# Reshaping a minibinder for a DUF3368 protein

The starting design is an 88-residue, four-helix minibinder that lays its third helix across a DUF3368 domain-containing protein from Hanamia caeni, with its first and fourth helices touching on either side. All structures and binding outcomes here come from prediction, not measurement.

Target sequence: MVVVSDTSPVVCLIHLKQTNLLEKLFAQVLIPHSVYKELLQSDIIDNYFLHQNPFFKIKNPVNTAIVKKLGKQLDIGESEAIALSIEEKPEFLLIDESLGREIALQYNLSIKGTLGILLLGKQRKYLSEIKPLIFILQNEINFRIKPSLLQLVLQQANEQ

Starting design: KKKKKKKRDKKLLKLLSKLASLLKKSKKPTDKSIKKAFKKFFKELKKNGDDDDDDDDDDDNDFWIAYDIVITFGDKKKVVKDFKKLTR

Computed backbone of the complex, before any changes:
Amino acid sequence: MVVVSDTSPVVCLIHLKQTNLLEKLFAQVLIPHSVYKELLQSDIIDNYFLHQNPFFKIKNPVNTAIVKKLGKQLDIGESEAIALSIEEKPEFLLIDESLGREIALQYNLSIKGTLGILLLGKQRKYLSEIKPLIFILQNEINFRIKPSLLQLVLQQANEQ
Amino acid sequence: KKKKKKKRDKKLLKLLSKLASLLKKSKKPTDKSIKKAFKKFFKELKKNGDDDDDDDDDDDNDFWIAYDIVITFGDKKKVVKDFKKLTR
């Protein structure tokens, strides 16, 4: 199972100390070079990250015309992640940003955000609890969710 | 005011449960059924969603949280196809 990822889901999972969840769920995570550069430049990862996490691989889209077209509305990381996903047809494109998600759906891509990754991890019993992880995202990464919707999430996860 | 918010939250839960059930039962999810259910969900979410009004970022985020829930529990291929029309 191969996925392509934009920057935000990787940032969130590194912050939660849950990068191993990506390995357990997805055998290979492809990231465009632009996404890798964003992670490096933000000091979220170091030069040893790919060696320590060999399920991450850098792969760039070949179709530069699509990247340029997408770049009119999206940043370079999202544009390359969507373009790469059109070529690779991954199980999911991992992406959190609203406009990027809308555009990805217009290209018939299957998408999943950080919360979806946590829900899948719980469903497959790789995580015993997602409630404390969501709390960290809310308090430390400005993840916004209305309390009533959070109750729905936790009910679906059996973590009321 | 507190009772109205609690009643709205209960209605949102029912709508989300209906969405998840539609996807889980592997009925051929018609664009009509899923589109109608999501339109009701978003209408209820925006209606009296907060007293601050115009928190559009929260509404978009809540929509994508609902999407992640239904894609996790539903048929992925059918969910993607149905959501394409809702997010144009």

On binder helix 3, W64 lies against target R101, E102, L105 and I111, D68 forms a salt bridge with R101, and I65 and I69 meet a hydrophobic patch including L115, L119 and L149.

Each step makes substitutions in the template, the best design so far. Throughout, residues numbered up to 88 are the binder's, and higher numbers are the target's.

## F83L and T87I

On helix 4, F83 grazes target L105 and T87 rests against E102. What happens when both become aliphatic? Computed binding goes down sharply, and the binder cannot be placed reliably. No contacts are available to explain why.

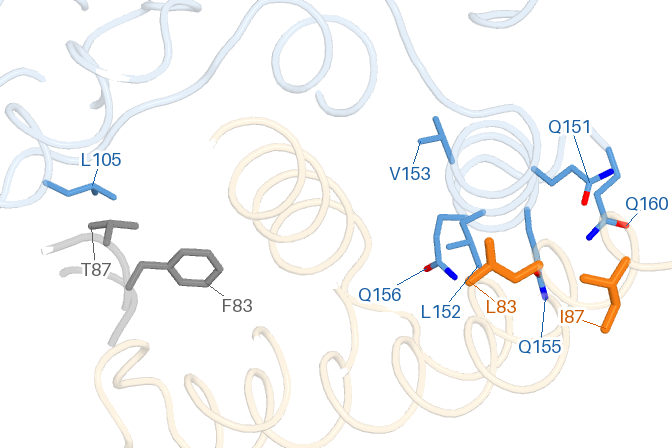
F83L and T87I laid onto the template's pose near target L105, L152 and Q156, with old side chains gray, new ones orange and target residues blue. The close-ups each come from a single predicted structure, whose polar contacts are dashed; some don't hold up in repeat predictions, and the text doesn't count them.

## D62R and Y67D

D62 touches target K146 and L149, and Y67 covers I111. How do new charges fare here? The predicted effect is strongly negative, leaving no dependable pose. Arginine may repel K146, and aspartate is probably a poor partner for nonpolar I111.

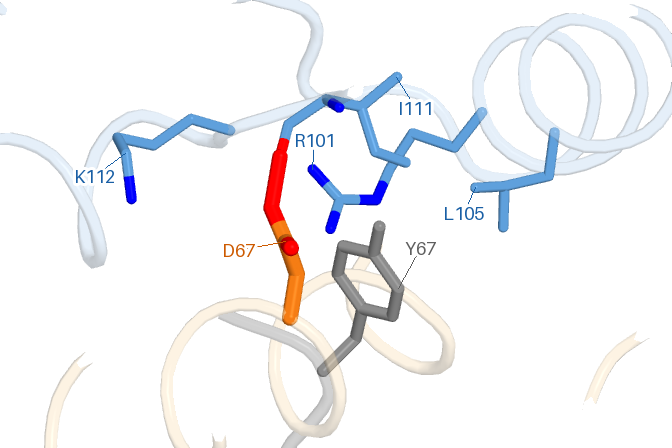
Y67D with target R101, L105, I111 and K112.

## L16Y and W64D

L16 contacts target L152, while W64 hydrogen-bonds to S98 and spreads over the surface beside it. What do tyrosine and aspartate do in their places? They are predicted to impair binding. In a shifted pose, Y16 has no stable partner, and D64 bonds to S98 and R101 but leaves L105 and I111. Its new salt bridge may not repay the lost hydrophobic contact.

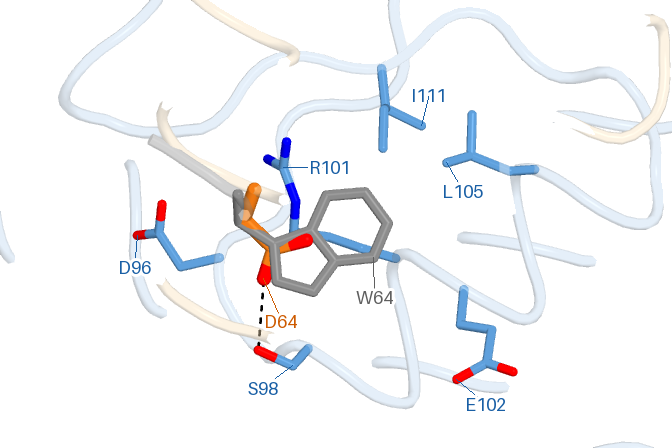
W64D with target S98, R101, L105 and I111.

## D60E and F73W

D60 skims target S98, and the loop residue F73 leans on Q156. Does enlarging both matter? Computed binding is essentially unchanged, and the template stays. E60 hydrogen-bonds to S98 and W73 reaches L119, Q123 and V153, but the binder moves and L16 leaves L152, perhaps cancelling the gains.

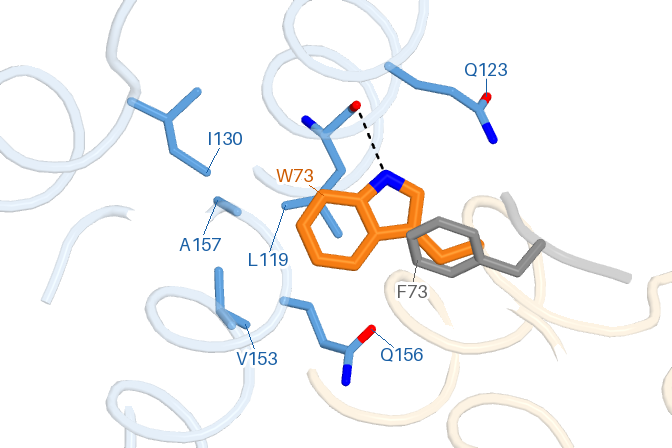
F73W with target L119, Q123, V153 and Q156.

## W64S and D68S

W64 and D68 both engage target R101, and D68 also hydrogen-bonds to the G113 backbone. What if both become serine? The variant is far inferior by the score, and its placement is uncertain. Serine is probably too small to replace either the ring's surface or the carboxylate's reach.

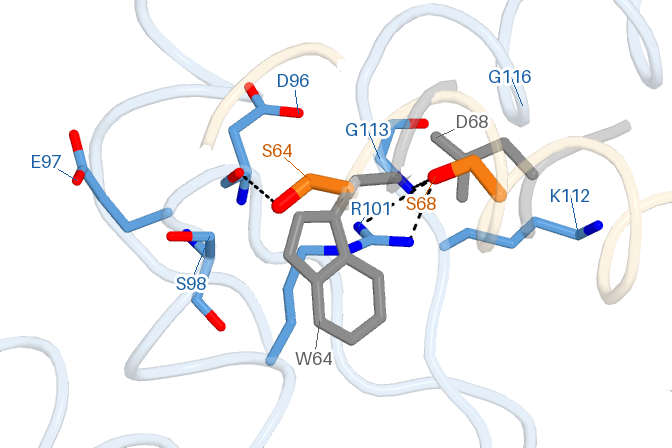
W64S and D68S with target S98, R101 and G113.

## D68M and I71V

D68 pairs with target R101, while I71 brushes F92, I111 and K112. How do methionine and valine compare? Computed binding goes down steeply, with no trustworthy pose. Methionine cannot form the salt bridge, a likely cause, though I71V may contribute.

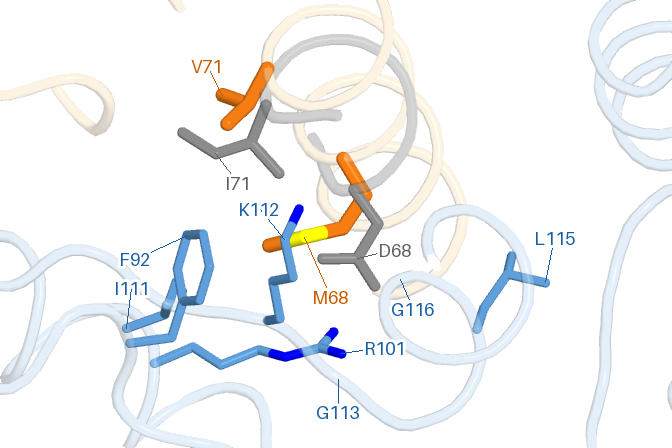
D68M and I71V with target F92, R101, K112 and G113.

## F41V, G49Y, N61Q and D68Y

F41 and G49 lightly touch target L149 and K146, respectively. N61 bonds to the R144 backbone, and D68 nestles against G113 and G116. What comes of changing all four? The predicted effect is heavily negative, and the pose is unresolved. All three variants lacking D68 fare badly, which suggests that the aspartate matters, although none changes it alone.

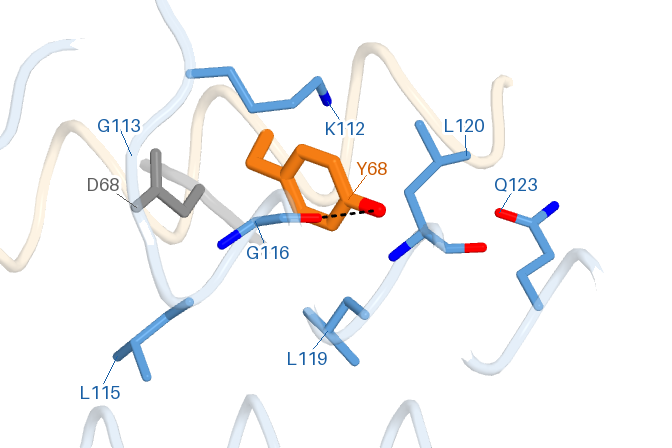
D68Y with target K112, G113, G116 and L119.

## V80M and K84T

V80 contacts target L105 and the N108 to S110 loop, while K84 meets L105, Q106 and N108. How does helix 4 take these substitutions? The variant is level with the template by the score and is set aside. M80 keeps L105 and T84 keeps the hydrogen bond to N108, which may be enough here.

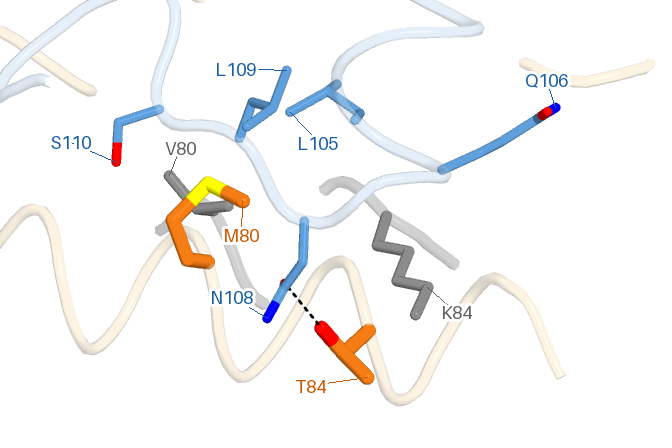
V80M and K84T with target L105, N108 and S110.

## L12F and K39L

L12 on helix 1 only just reaches target S148 and L152, and K39 on helix 2 has no lasting contact. What does more hydrophobic surface do? It is predicted to improve binding, and this variant becomes the template.

The pose shifts, with F12 against L149 and L39 against Q106. Binder K35 now meets L105 and N108, and D9 pairs with K146. Drawing helix 2 into the interface plausibly helps, though neither substitution can be credited alone.

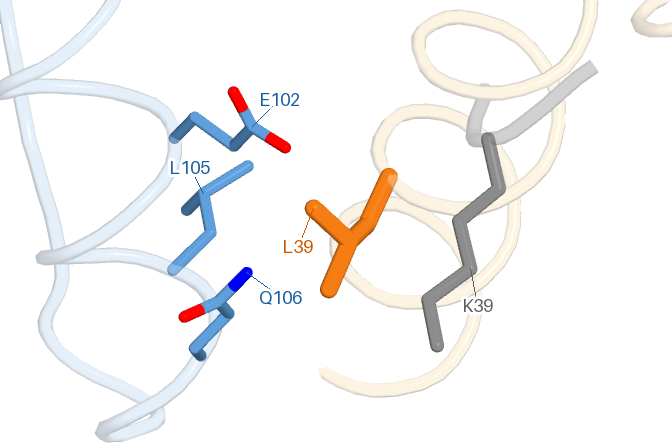
K39L near target E102, L105 and Q106, with the old binder laid onto the new pose.

## K43Q and Y67H

K43 sits at the edge of target E102 and Q106, and Y67 now covers L105 and I111. Do glutamine and histidine make a difference? The predicted effect is neutral, so the template stands. Q43 gains a hydrogen bond to E102 while H67 gives up L105, possibly an even trade.

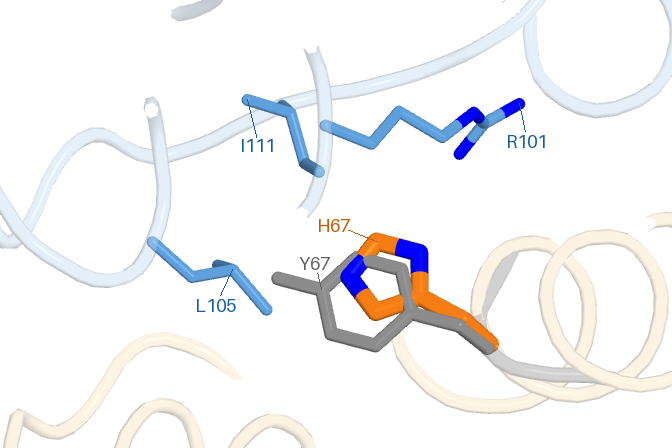
Y67H with target R101, L105 and I111.

## W64F, I69V, F73S and L86I

W64 still bonds to target S98, I69 touches L152 and V153, F73 meets L119 and Q156, and L86 rests on L152. Where does this mostly smaller set lead? Computed binding goes up, and all four substitutions are carried forward.

F64 covers the same residues as tryptophan without the hydrogen bond, suggesting that the ring is what counts. V69 touches L152 and Q156, S73 makes little contact, and I86 extends to S148 and Q151. The set may fit more snugly, but the individual contributions are unknown.

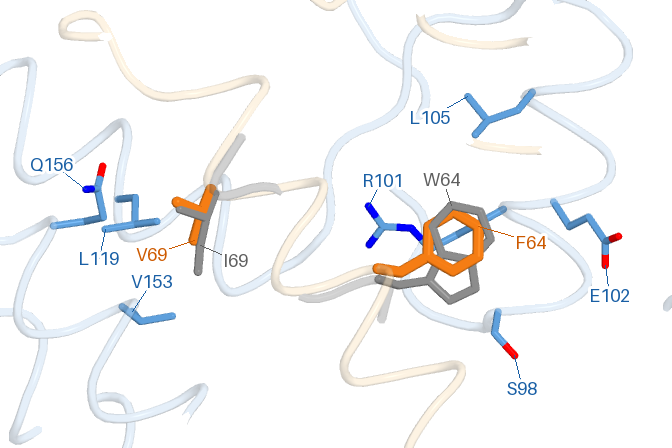
W64F and I69V with target S98, R101, L105, V153 and Q156.

## R8E and D62N

R8 has no consistent partner, while D62 lies against target K146 and L149 and bonds to the K146 backbone. What follows from rearranging their charges? The result is superior by the score and becomes the template. E8 forms a salt bridge with K146, and N62 preserves the aspartate's contacts. The new charge pair is the likelier cause, though it is not tested alone.

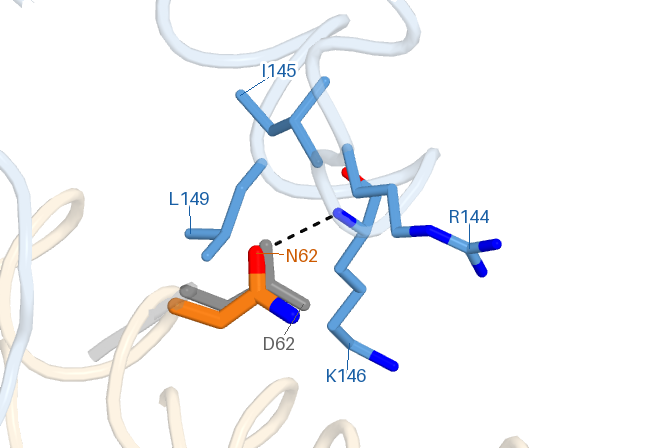
D62N with target R144, I145, K146 and L149.

## N61D and A66L

N61 now hydrogen-bonds to the side chain and backbone of target S98, and A66 scarcely reaches L149. How do an acid and a larger hydrophobe fare? Their predicted effect is negative. L66 settles against L149, but D61 loses the bonds to S98. Aspartate lacks the amide's hydrogen-bond donor and may also be repelled by target D96 and E97.

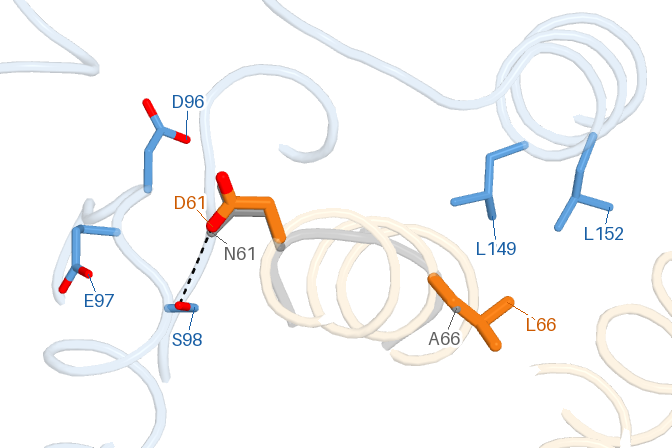
N61D and A66L with target D96, E97, S98 and L149.

## K35E and F38M

K35 runs along target L105 and hydrogen-bonds to N108, L109 and S110, while F38 also touches L105. What if they become glutamate and methionine? Computed binding goes down. E35 retains only S110, and M38 finds no regular contact. Lysine can donate hydrogen bonds to backbone carbonyls and glutamate cannot, which may explain part of the loss.

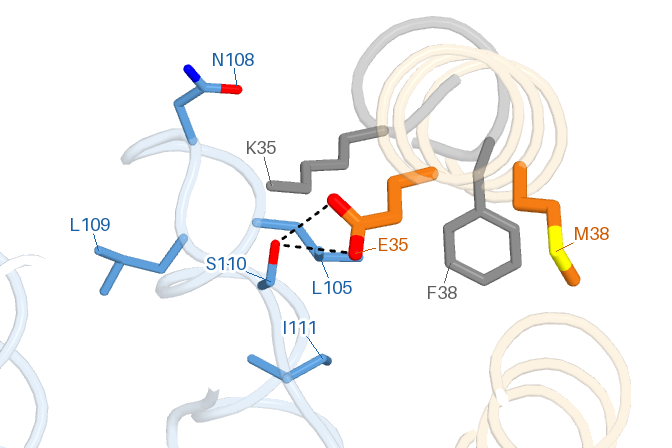
K35E and F38M with target L105, N108, L109 and S110.

## K35Q and I65L

K35 holds that same target loop, and I65 sits against L115 and I145. How do glutamine and leucine perform? The pair is inferior by the score. L65 adds F143 and L149, but Q35 lets go of N108 and S110. A shorter, neutral side chain may suit this loop less well.

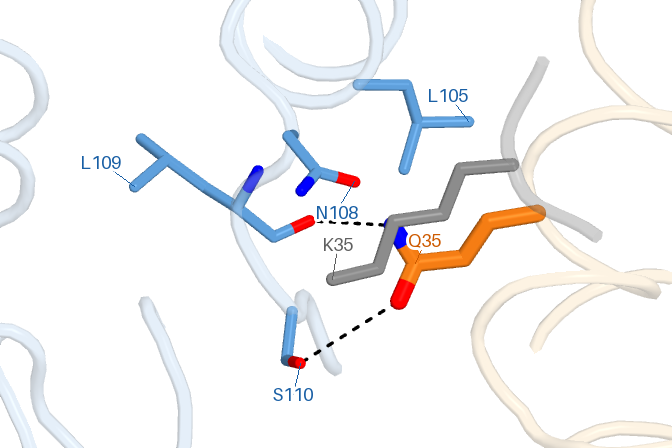
K35Q with target L105, N108, L109 and S110.

## F42I and I65L

F42 contacts target E102, and I65 again starts beside L115 and I145. What happens with this pairing? It is predicted to impair binding. I42 keeps E102 and L65 again spreads further, while binder D9 loses its bond to S148 and L16 leaves L152. Both I65L variants share these losses, so leucine may disturb how the binder sits, although other variants show them too.

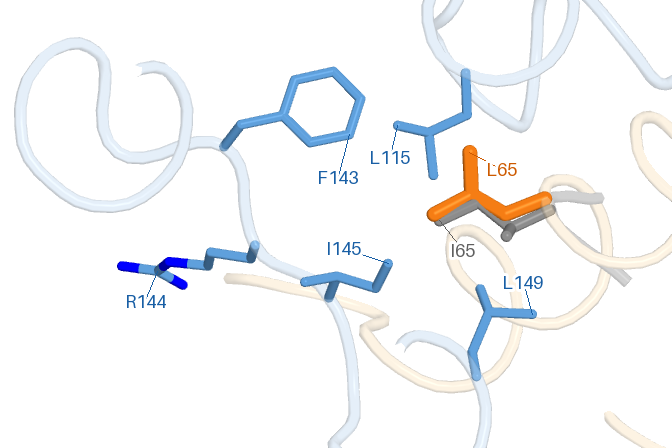
I65L with target L115, F143, I145 and L149.

## D60V and Y67H

D60 makes only glancing contact with target S98, and Y67 lies over L105 and I111. What do valine and histidine bring? Computed binding goes down a long way. The pose shifts, V60 has no stable partner, and H67 keeps only I111. Since Y67H is tolerated alongside K43Q in an earlier template, suspicion falls on D60V or the combination. The sparse contacts at position 60 do not explain so large a drop.

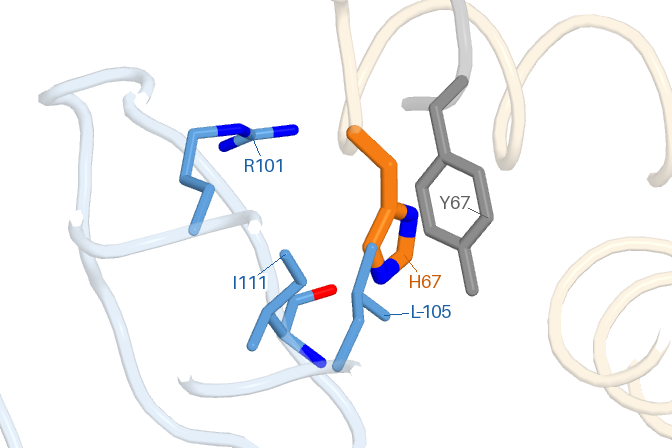
Y67H with target R101, L105 and I111.

## The final design

The best design is the template produced by the R8E and D62N step. It also carries L12F, K39L, W64F, I69V, F73S and L86I. Its predicted binding is far better than the start's, and its interface is modelled with confidence.

Final sequence: KKKKKKKEDKKFLKLLSKLASLLKKSKKPTDKSIKKAFLKFFKELKKNGDDDDDDDDDDDNNFFIAYDVVITSGDKKKVVKDFKKITR

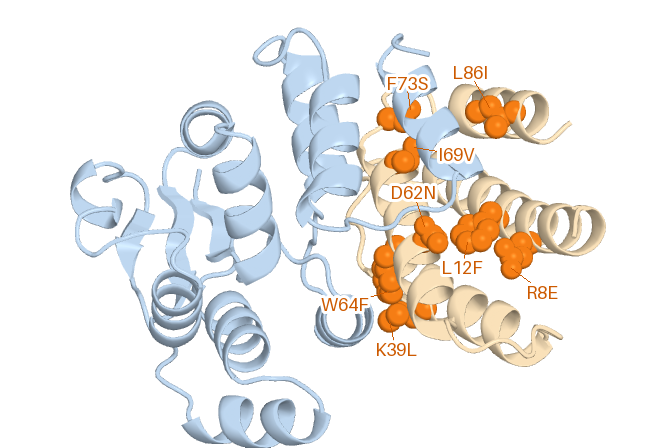
The final complex, with the target pale blue, the binder pale orange and side chains that differ from the start as orange spheres.

## What this target wants from a binder

The predictions favor an interface centered on binder helix 3. Position 64 suits an aromatic ring over target R101, L105 and I111, and position 68 an aspartate that joins R101 to the G113 backbone. Around them, N61 offers an amide to S98, and I65 fits against L115 and I145.

On one flank, the predictions favor lysine at 35 for the target's N108 to S110 loop, with hydrophobic F38 and L39 beside L105. On the other, they favor acids at 8 and 9 facing K146, and nonpolar side chains at 12, 69, 83 and 86 around L149 and L152.

Because the substitutions come in groups, these preferences are inferences. They argue against replacing D68 or K35, putting small polar residues at 64, or introducing aspartate at 61 or 67, arginine at 62 or valine at 60. Extra contacts alone are a poor guide: W73 and L65 both touch more of the target, yet none of their variants improves computed binding.